# Binder design against pre-mRNA-splicing factor 38

The target is pre-mRNA-splicing factor 38 from flowering plants (Mesangiospermae).

Target sequence: MAEIQTSGRPIDQLLEKVLCMNILSSDYFRDLLRLKTYHEVIDEIYNQVDHVEPWMTGNCRGPSTAFCLLYKFFTMKLTVKQMHGLLKHPDSPYIRAVGFLYLRYYADPKTLWNWYEPFIKDDEVCTRNLLLDPMVA

Starting minibinder sequence: SKFISLLERALERAKNPRGLENPLFTIVILLAAAVKKIDKNVSEEEKKEYKKKAKKIMDEAIEAIEKGDIKSMREIIKRGIDLYKEIKEKNS

Here is the predicted structure of the unmutated complex.
């Protein structure tokens, strides 16, 4: 089983501190603990994610579904084969975006070019949402 | 491009290095996509040079993030924007 080379940082230090605290205390993330498999989490992304900003938008407060699901994947520690499944997903740009975000936050930085260059498409979803860094606000 | 104006806004508004991390990864992603689309009207030597320049910007971005060097991060984003515009011109 091939492992993704990670940064080695603890998963509770991968995201900005306030965001991480809000994810771990959220009712949605606690409900995600019932999901046991990679495919269940993919299905949840397909059904519940319509943007990949860190925080909910509009009149809602709290961490986004995308970042709660990203954190869920951090706890499961994805394999190379699973990551290829995310990055090559044919139907959902949000599943692909969560894959690129996993790599951005958790992969060994020295490996990022090799992950991004062959798989990145002319797909604007993840680049648009990466510019919505909560620290800029 | 709309991404360029968003990157320039991030450069103006960021007060600490964390505010520039996502802009840095955004420019890296844009560069990777742009070099991938370089048209056959550009020589193989020019394509290799653009890929080398883009990878160098990524390597510098990683180092700047690790150091928390906001001044370096700003310069890298500016250089990334300039390179992206150059590559996009070649692809049009």
């Amino acid at each position: 089983m091939a492992e993704i080379q990670t940064s080695g940082r603890p998963i509770d230090q991968l995201l900005e501190k306030v965001l991480c605290m809000n994810i771990l205390s959220s009712d949605y993330f606690r409900d995600l603990l019932r999901l046991k498999t990679y495919h269940e989490v993919i299905d949840e992304i397909y059904n519940q994610v319509d943007h990949v900003e860190p925080w909910m938008t509009g009149n809602c407060r709290g961490p986004s579904t995308a970042f709660c699901l990203l954190y869920k994947f951090f706890t499961m520690k994805l394999t190379v084969k699973q990551m290829h499944g995310l990055l090559k997903h044919p139907d959902s740009p949000y599943i692909r975006a969560v894959g690129f975000l996993y790599l951005r936050y958790y992969a060994d930085p020295k490996t990022l070019w090799n992950w991004y260059e062959p798989f990145i498409k002319d797909d604007e979803v993840c680049t648009r949402n990466l510019l919505l860094d909560p620290m800029v606000a | 491009s709309k991404f360029i104006s968003l990157l320039e806004r991030a450069l103006e508004r960021a007060k600490n290095p964390r505010g520039l991390e996502n802009p840095l990864f955004t420019i890296v992603i844009l560069l990777a996509a742009a070099v991938k689309k370089i048209d056959k009207n550009v020589s193989e030597e020019e394509k290799k040079e653009y890929k080398k320049k883009a990878k160098k910007i990524m390597d510098e971005a990683i180092e700047a993030i690790e150091k928390g060097d906001i001044k370096s991060m700003r310069e890298i984003i500016k250089r990334g924007i300039d390179l992206y515009k150059e590559i996009k011109e070649k692809n049009s």

Every gain, loss or lack of change described here is a computed estimate rather than a measurement, as is every structure.

## 1. Variant I62V

The starting design serves as the current lead. Its Ile62, in helix 3, rests against the target's Pro109, and I62V shortens that side chain by one carbon.

The change is predicted to be harmless but brings no gain, so it is not kept. Val62 still meets Pro109 and also touches the target's Lys110, while the binder's Ile29 loses contact with the target's Thr127. Either branched hydrophobic residue seems adequate here.

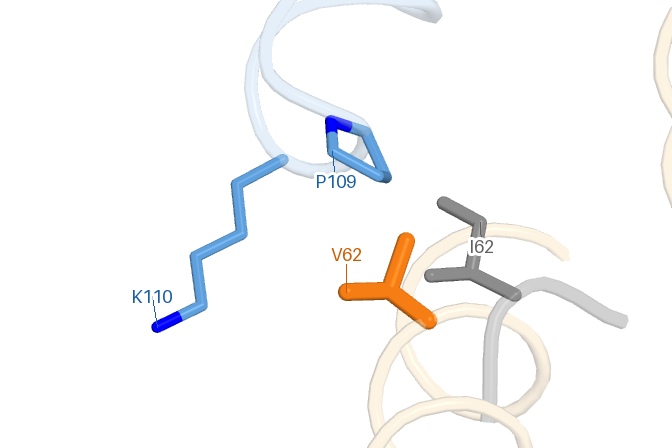
I62V beside Pro109 and Lys110, with the old side chain in gray, the new one in orange and target residues in blue. In every panel, a dashed line is a polar contact in that particular model; a bond that most other predictions lack is treated as absent in the text.

## 2. Variant T26A

Thr26, in the binder's helix 2, lies against the target's Leu131. T26A trims it to a methyl group.

Predicted affinity rises, and this variant becomes the current lead. Ala26 keeps the same partner. Alanine probably suits the site because it favors a helix and covers the leucine without burying a hydroxyl group.

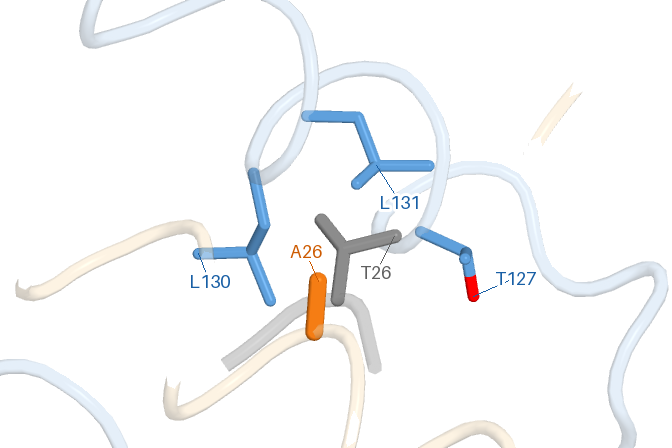
T26A with the target's Thr127, Leu130 and Leu131.

## 3. Variant N22D

Asn22, in helix 2 of the current lead, hydrogen-bonds to the target's Arg104 and Asp133 and nestles against Leu130 and Asp133. N22D gives it a negative charge with little difference in shape.

The variant ranks worse. Asp22 forms a salt bridge with Arg104 but loses the other partners. A neutral amide can both donate and accept hydrogen bonds, whereas a carboxylate only accepts them and probably repels Asp133.

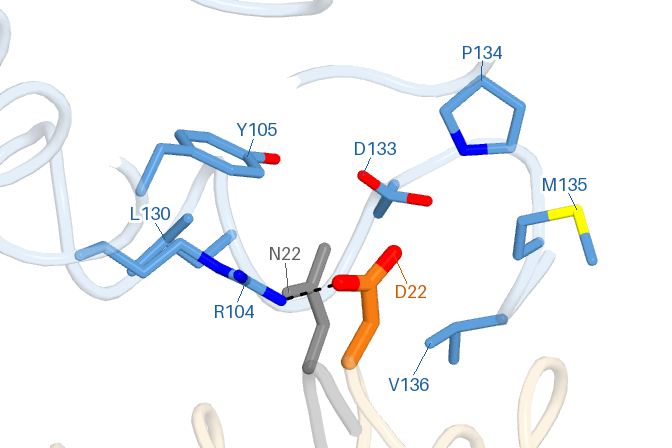
N22D among the target's Arg104, Tyr105, Leu130 and Asp133.

## 4. Variant L6K, N22Q, K55F

L6K puts a charge in helix 1, where leucine meets the target's Leu131. N22Q lengthens the amide that bonds to the target's Arg104 and Asp133. K55F replaces a helix 3 lysine lying along the target's Trp113.

Together they are predicted to be very harmful, and no reliable binding arrangement emerges. Lysine may spoil a hydrophobic contact, or glutamine may overreach its partners, but the effects cannot be separated.

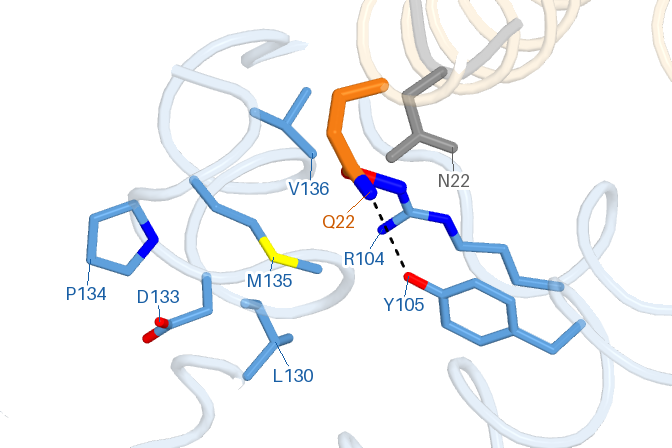
N22Q near the target's Arg104, Tyr105, Leu130 and Asp133.

## 5. Variant N22D, K36V, K51R

N22D returns, again altering the link to the target's Arg104 and Asp133. K36V removes a helix 2 lysine that hydrogen-bonds to the backbone of the target's Pro118. K51R alters a helix 3 lysine that grazes the target's Trp113 and Glu117.

Predicted affinity falls steeply, leaving the binder's placement uncertain. N22D is already unfavorable alone, and valine's inability to replace the lysine's hydrogen bond may add to the damage.

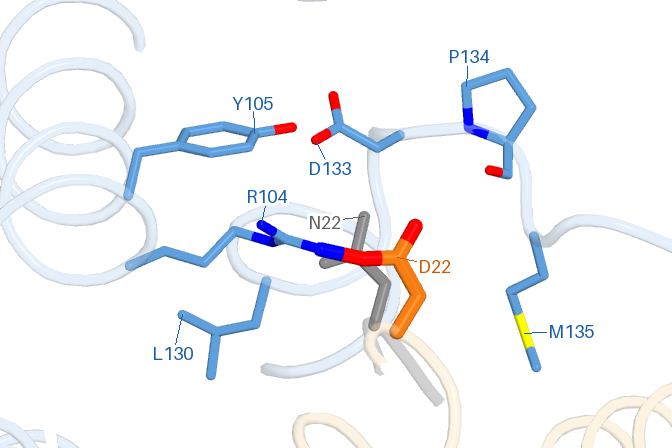
N22D with the target's Arg104, Leu130, Asp133 and Pro134.

## 6. Variant K51R

K51R now stands alone, at the binder lysine that only skims the target's Trp113 and Glu117.

The variant ranks level with the current lead and is not adopted. Arg51 makes a salt bridge with Glu117, and the binder's Leu6 picks up the target's Leu132. An exposed ion pair may earn little because water already stabilizes both charges. K51R thus looks an unlikely culprit in variant 5.

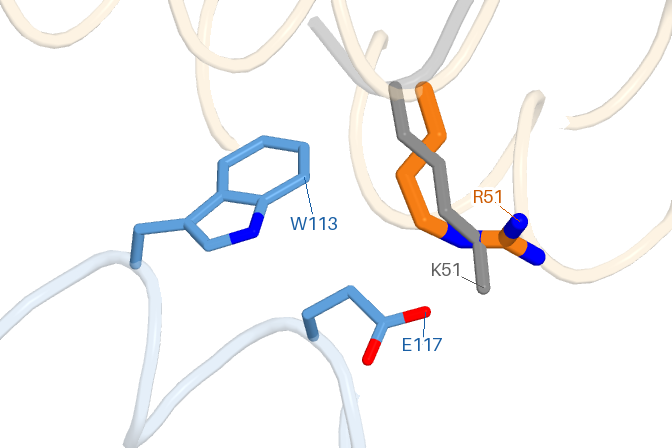
K51R beside the target's Trp113 and Glu117.

## 7. Variant R9D, A33K, A54V

R9D reverses a charge in the binder's helix 1, at a position without lasting target contact. A33K enlarges a helix 2 alanine that touches the target's Lys121 and Asp122. A54V enlarges a helix 3 alanine facing the target's Trp113.

This combination ranks much worse and yields no trustworthy model of the complex. The two alanines may occupy spaces too tight for their replacements, though neither is tested alone.

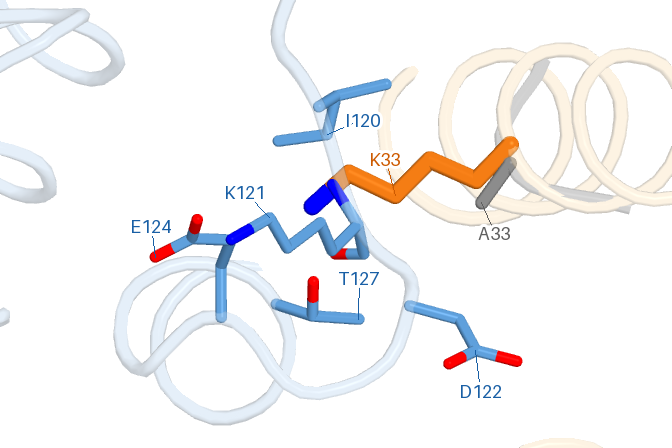
A33K, with the variant superimposed on the earlier design's pose, near the target's Ile120, Lys121 and Asp122.

## 8. Variant L7Y

Leu7, in the binder's helix 1, is one of several side chains surrounding the target's Leu131. L7Y introduces a phenol ring.

This single change is predicted to be severely harmful, and the binder no longer docks convincingly. The cluster around Leu131 probably lacks room for a rigid ring with a polar tip.

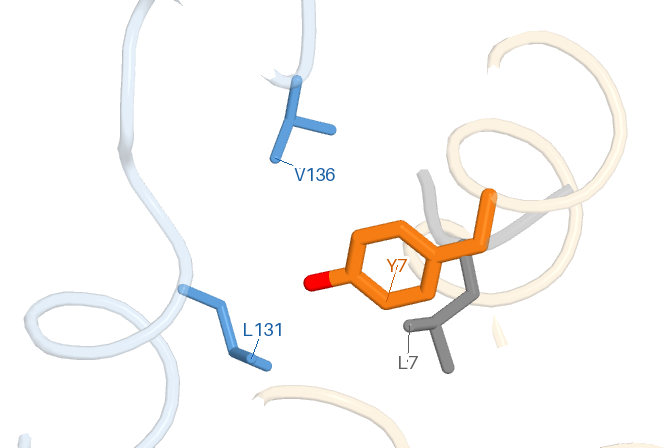
L7Y next to the target's Leu131 and Val136.

## 9. Variant N22I

N22I places a branched hydrocarbon where the binder's asparagine bonds to the target's Arg104 and Asp133 and touches Leu130.

Predicted affinity falls sharply, with no dependable pose. Isoleucine might suit Leu130, but it offers no hydrogen bonds to the two charged residues. Taken with the aspartate and glutamine variants, this suggests a need for a short, neutral, polar side chain.

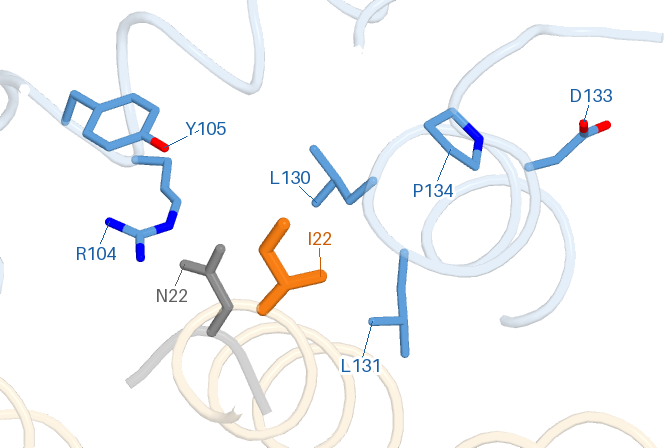
N22I amid the target's Arg104, Tyr105, Leu130 and Asp133.

## 10. Variant E21Y, V28E, K51W

Three lightly engaged binder residues change. Glu21 and Val28, in helix 2, brush the target's Arg104 and Trp113 respectively, and Lys51 skirts the target's Trp113 and Glu117.

The variant ranks far below the current lead, and its position on the target is unresolved. Such faint original contacts do not explain the loss. Two bulky rings and a new charge near Trp113 are all possible causes.

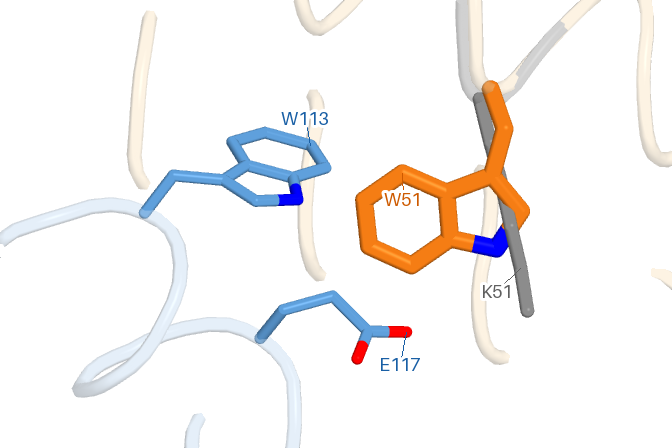
K51W by the target's Trp113 and Glu117, with the variant overlaid on the earlier design's pose.

## 11. Variant E21Y, L30N, A32V

All three changes lie in the binder's helix 2. Glu21 lightly touches the target's Arg104, Leu30 leans on Thr127, and Ala32 faces Trp113.

The set is predicted to be harmful, and the binder shifts. Tyr21 remains marginal, while Asn30 trades Thr127 for a hydrogen bond to the target's Arg128. Val32 reaches the target's Trp113, Tyr116, Glu117 and Ile120, and the binder's Lys36 gains backbone bonds to Glu117 and Ile120.

Elsewhere, the binder's Phe3, Asn22 and Lys88 lose the target's Thr127, Leu130 and Asp122 respectively. These losses may outweigh the gains, but no single change can be blamed.

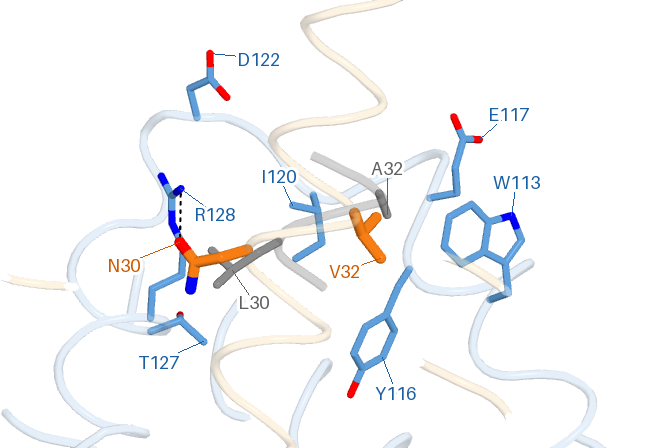
A32V and L30N with the target's Trp113, Tyr116, Ile120, Thr127 and Arg128.

## 12. Variant P23V

Pro23, in the binder's helix 2, has no persistent partner on the target. P23V replaces its ring with a branched side chain.

Predicted affinity is essentially unchanged, and the current lead stays. Val23 is equally unengaged. The binder's Asn22 loses the target's Leu130, and its Lys88 loses a salt bridge to the target's Asp122, so those contacts seem dispensable here.

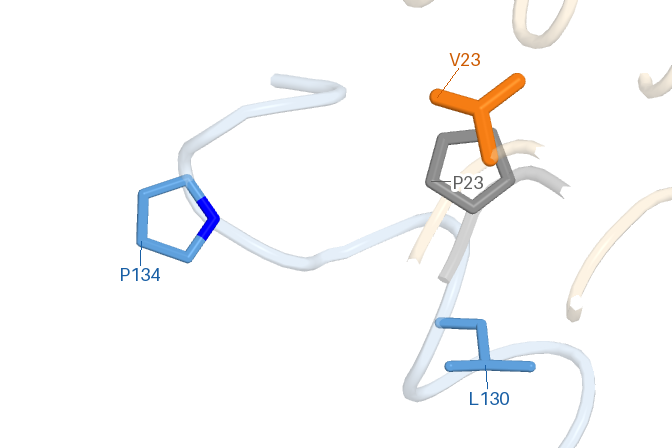
P23V near the target's Leu130 and Pro134.

## 13. Variant G19Q, F25H, A32V

These changes again fall in the binder's helix 2. Gly19 makes no regular target contact, Phe25 lies against the target's Arg104 and Leu112, and Ala32 touches Trp113.

The combination is predicted to be very helpful, and all three changes enter the current lead. Gln19 grazes the target's Pro134 and Met135. His25 keeps Arg104 but releases Leu112. Val32 spans the target's Trp113, Tyr116, Glu117 and Ile120. The binder's Asn22 gains a hydrogen bond to the target's Tyr105, and its Lys36 adds backbone bonds to Glu117 and Ile120, although its Lys88 loses the salt bridge to Asp122.

Valine plausibly fills a hollow that alanine leaves partly empty, and replacing glycine may steady the helix. Yet A32V makes the same contacts in variant 11, which ranks worse, so the credit belongs to the set.

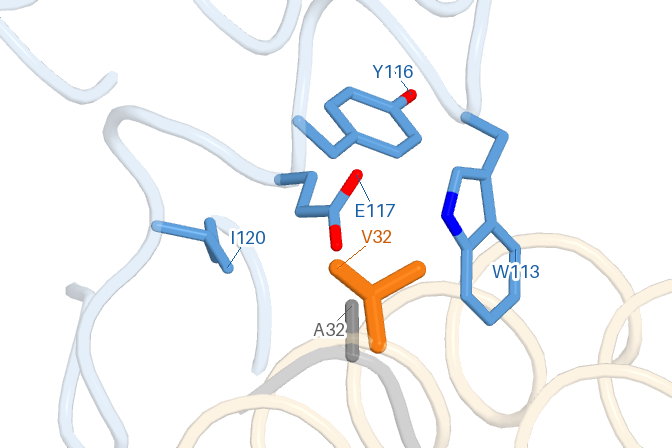
A32V against the target's Trp113, Tyr116, Glu117 and Ile120.

## 14. Variant I29Q, A33P, K37L

Along helix 2 of the current lead, Ile29 sits against the target's Tyr116 and Ile120, Ala33 just reaches Ile120 and Asp122, and Lys37 forms a salt bridge with Asp122.

With all three replaced, predicted affinity falls a long way and the binder adopts a different pose. Gln29 bonds to the target's Arg104 while still touching Tyr116, Pro33 meets Leu112, and Leu37 meets Pro109. Losing a hydrophobic anchor and an ion pair, while putting proline inside a helix, probably undermines the earlier fit.

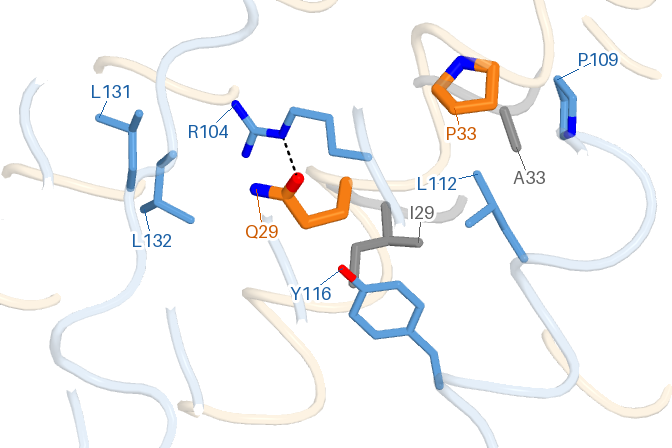
I29Q and A33P, with the old binder superimposed on the new pose, near the target's Arg104, Leu112 and Tyr116.

## 15. Variant V28H

Val28, in helix 2, has no consistent target contact in the current lead. V28H gives it a larger, polar ring.

The variant ranks worse, even though His28 now touches the target's Leu112, Trp113 and Tyr116. The contacts alone do not account for this. Partly burying polar ring nitrogens without hydrogen-bond partners may cost more than the added packing returns.

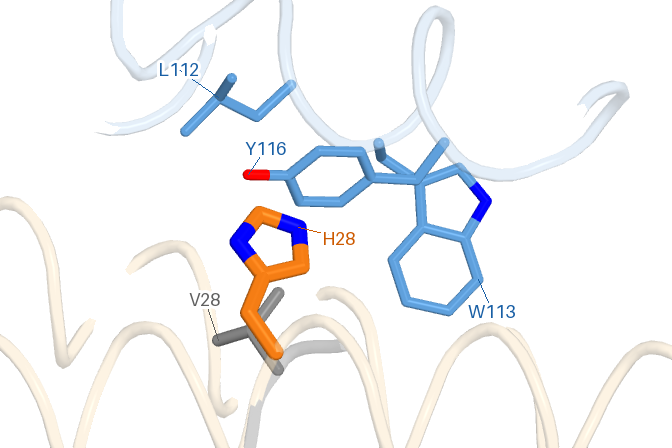
V28H beside the target's Leu112, Trp113 and Tyr116.

## 16. Variant L6M, M58L, I62V

Three hydrophobic binder residues are exchanged for similar ones. Leu6 touches the target's Leu131, while Met58 and Ile62, in helix 3, touch Trp113 and Pro109 respectively.

Predicted affinity falls. Each position keeps its partner, with Met6 adding the target's Leu132 and Val62 adding Lys110. The target's Arg9 pairs with the binder's Glu21 but also comes near the like charge of the binder's Arg18. Since I62V is neutral in the starting design, suspicion leans toward the other two changes, though the contacts give no clear cause.

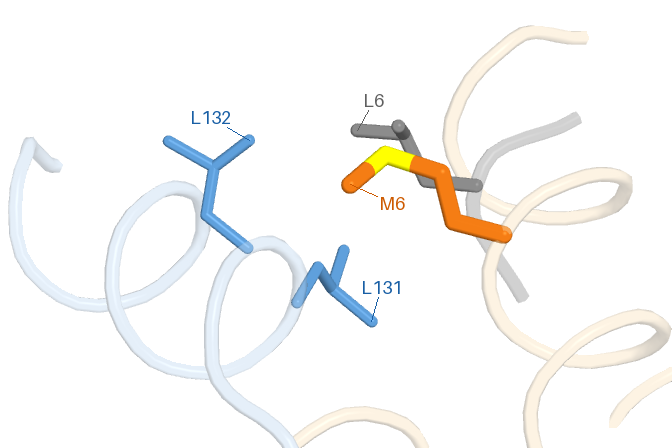
L6M with the target's Leu131 and Leu132.

## 17. Variant A26G, V32A, I62T

Each change shrinks a binder side chain. Ala26 touches the target's Leu131, Val32 covers Trp113, Tyr116, Glu117 and Ile120, and Ile62 rests on Pro109.

The result ranks far worse. Gly26 only skims the target's Leu130 and Leu131, Ala32 retains just Trp113 and Tyr116, and Thr62 swaps Pro109 for Lys110. The binder's Glu21 loses its salt bridge to the target's Arg104, and its Asn22 loses Tyr105 and Leu130. Thinning the packing at three sites probably loosens the whole interface.

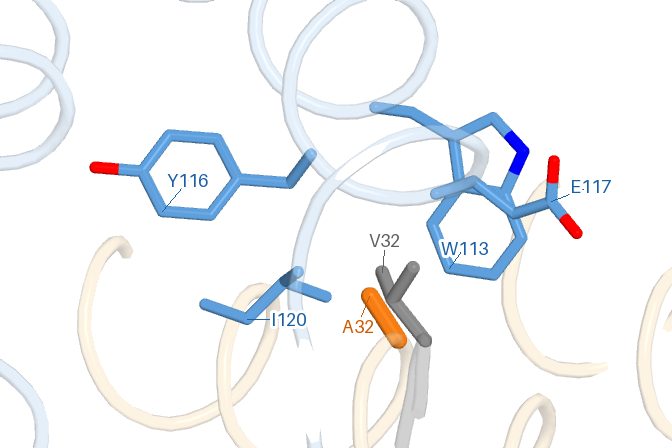
V32A facing the target's Trp113, Tyr116, Glu117 and Ile120.

## 18. Variant A10M, V32M, M58A

A10M enlarges a helix 1 alanine beside the target's Pro134. V32M lengthens the binder residue covering the target's Trp113, Tyr116, Glu117 and Ile120, and M58A shortens another that touches Trp113.

These changes are predicted to be strongly harmful, although all three positions keep their partners. Met10 also reaches the target's Leu131, and the binder's Val28 meets Trp113. The target's Arg9 again approaches the binder's Glu21 and Arg18. The contacts leave the drop unexplained, but crowding at 10 or 32, or a cavity at 58, could contribute.

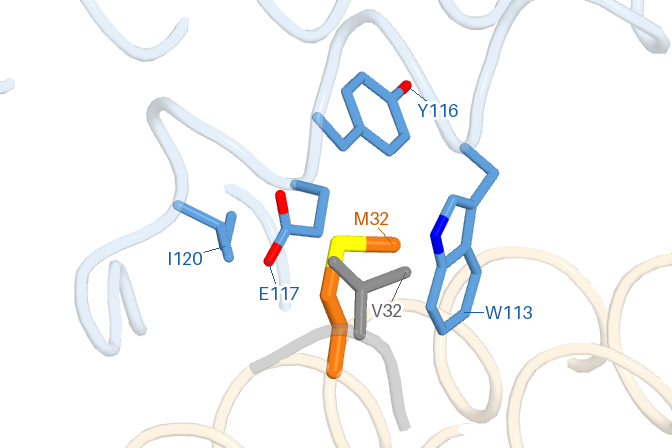
V32M against the target's Trp113, Tyr116, Glu117 and Ile120.

## 19. Variant F3E, K37W, A54F

The binder's Phe3, in helix 1, lies across the target's Thr127, Arg128 and Leu131. Its Lys37 pairs with the target's Asp122, and its Ala54 faces Trp113.

Predicted affinity falls heavily, and no credible docking arrangement remains. Glutamate removes a hydrophobic cover, tryptophan cannot form the salt bridge, and phenylalanine may crowd Trp113. Any of these could be responsible.

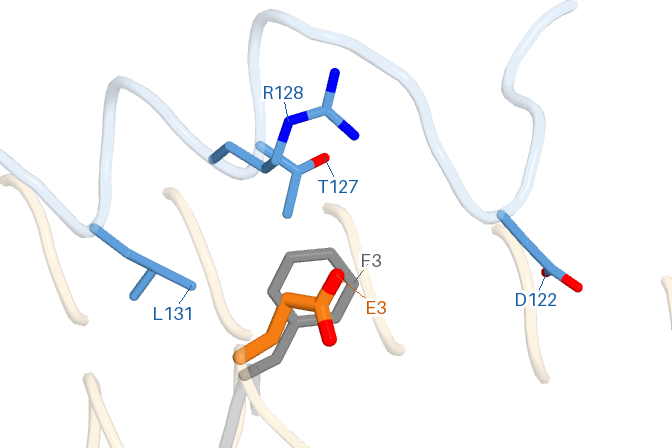
F3E near the target's Thr127, Arg128 and Leu131, with the variant overlaid on the earlier design's pose.

## The best design

Variant 13 is the best overall, carrying T26A together with G19Q, F25H and A32V. It ranks far better than the starting design, and its interface is predicted with confidence.

Final sequence: SKFISLLERALERAKNPRQLENPLHAIVILLVAAVKKIDKNVSEEEKKEYKKKAKKIMDEAIEAIEKGDIKSMREIIKRGIDLYKEIKEKNS

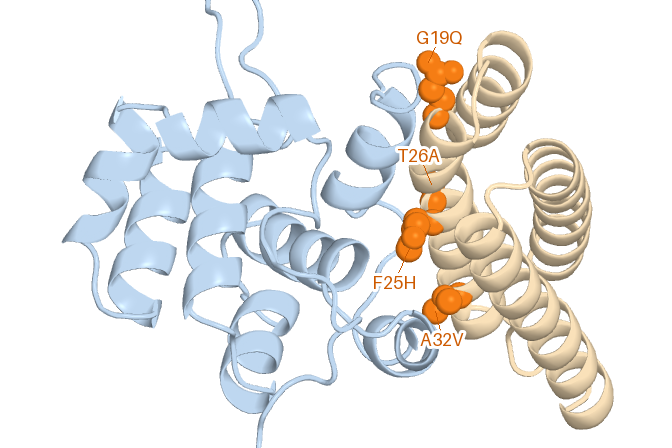
The final complex, with the target in pale blue, the binder in pale orange and side chains that differ from the start as orange spheres.

## What this target wants from a binder

The predictions favor closely fitted, largely hydrophobic packing at two sites. The target's Leu131 is enclosed by the binder's Phe3, Leu6, Leu7 and Ala26, with Ala10 and Leu30 nearby on the target's Pro134 and Thr127. Single changes support alanine over threonine at 26 and leucine over tyrosine at 7.

The second site spans the target's Trp113, Tyr116 and Ile120, covered by the binder's Ile29, Val32, Ala54, Met58 and Lys55. Medium-sized branched residues appear to suit 29 and 32, and a small one 54, although that evidence comes from combined changes. At binder position 62, isoleucine or valine serves against the target's Pro109.

Among polar contacts, the clearest predicted preference is for asparagine at binder position 22, which bonds to the target's Arg104 and Tyr105 in the best design. The binder's Glu21 and His25 also meet Arg104. Its Lys36 bonds to the target's backbone at Glu117, Pro118 and Ile120, its Lys37 pairs with Asp122, and its Lys51 pairs with Glu117, where arginine seems equally acceptable.

The predictions argue against a negative or hydrophobic residue at 22, tyrosine at 7 and histidine at 28. Less directly, they discourage charges in the hydrophobic clusters, proline in the middle of helix 2, and shrinking several packing residues at once. An added contact or salt bridge does not by itself raise predicted affinity, which seems to depend more on how well size and polarity match each site.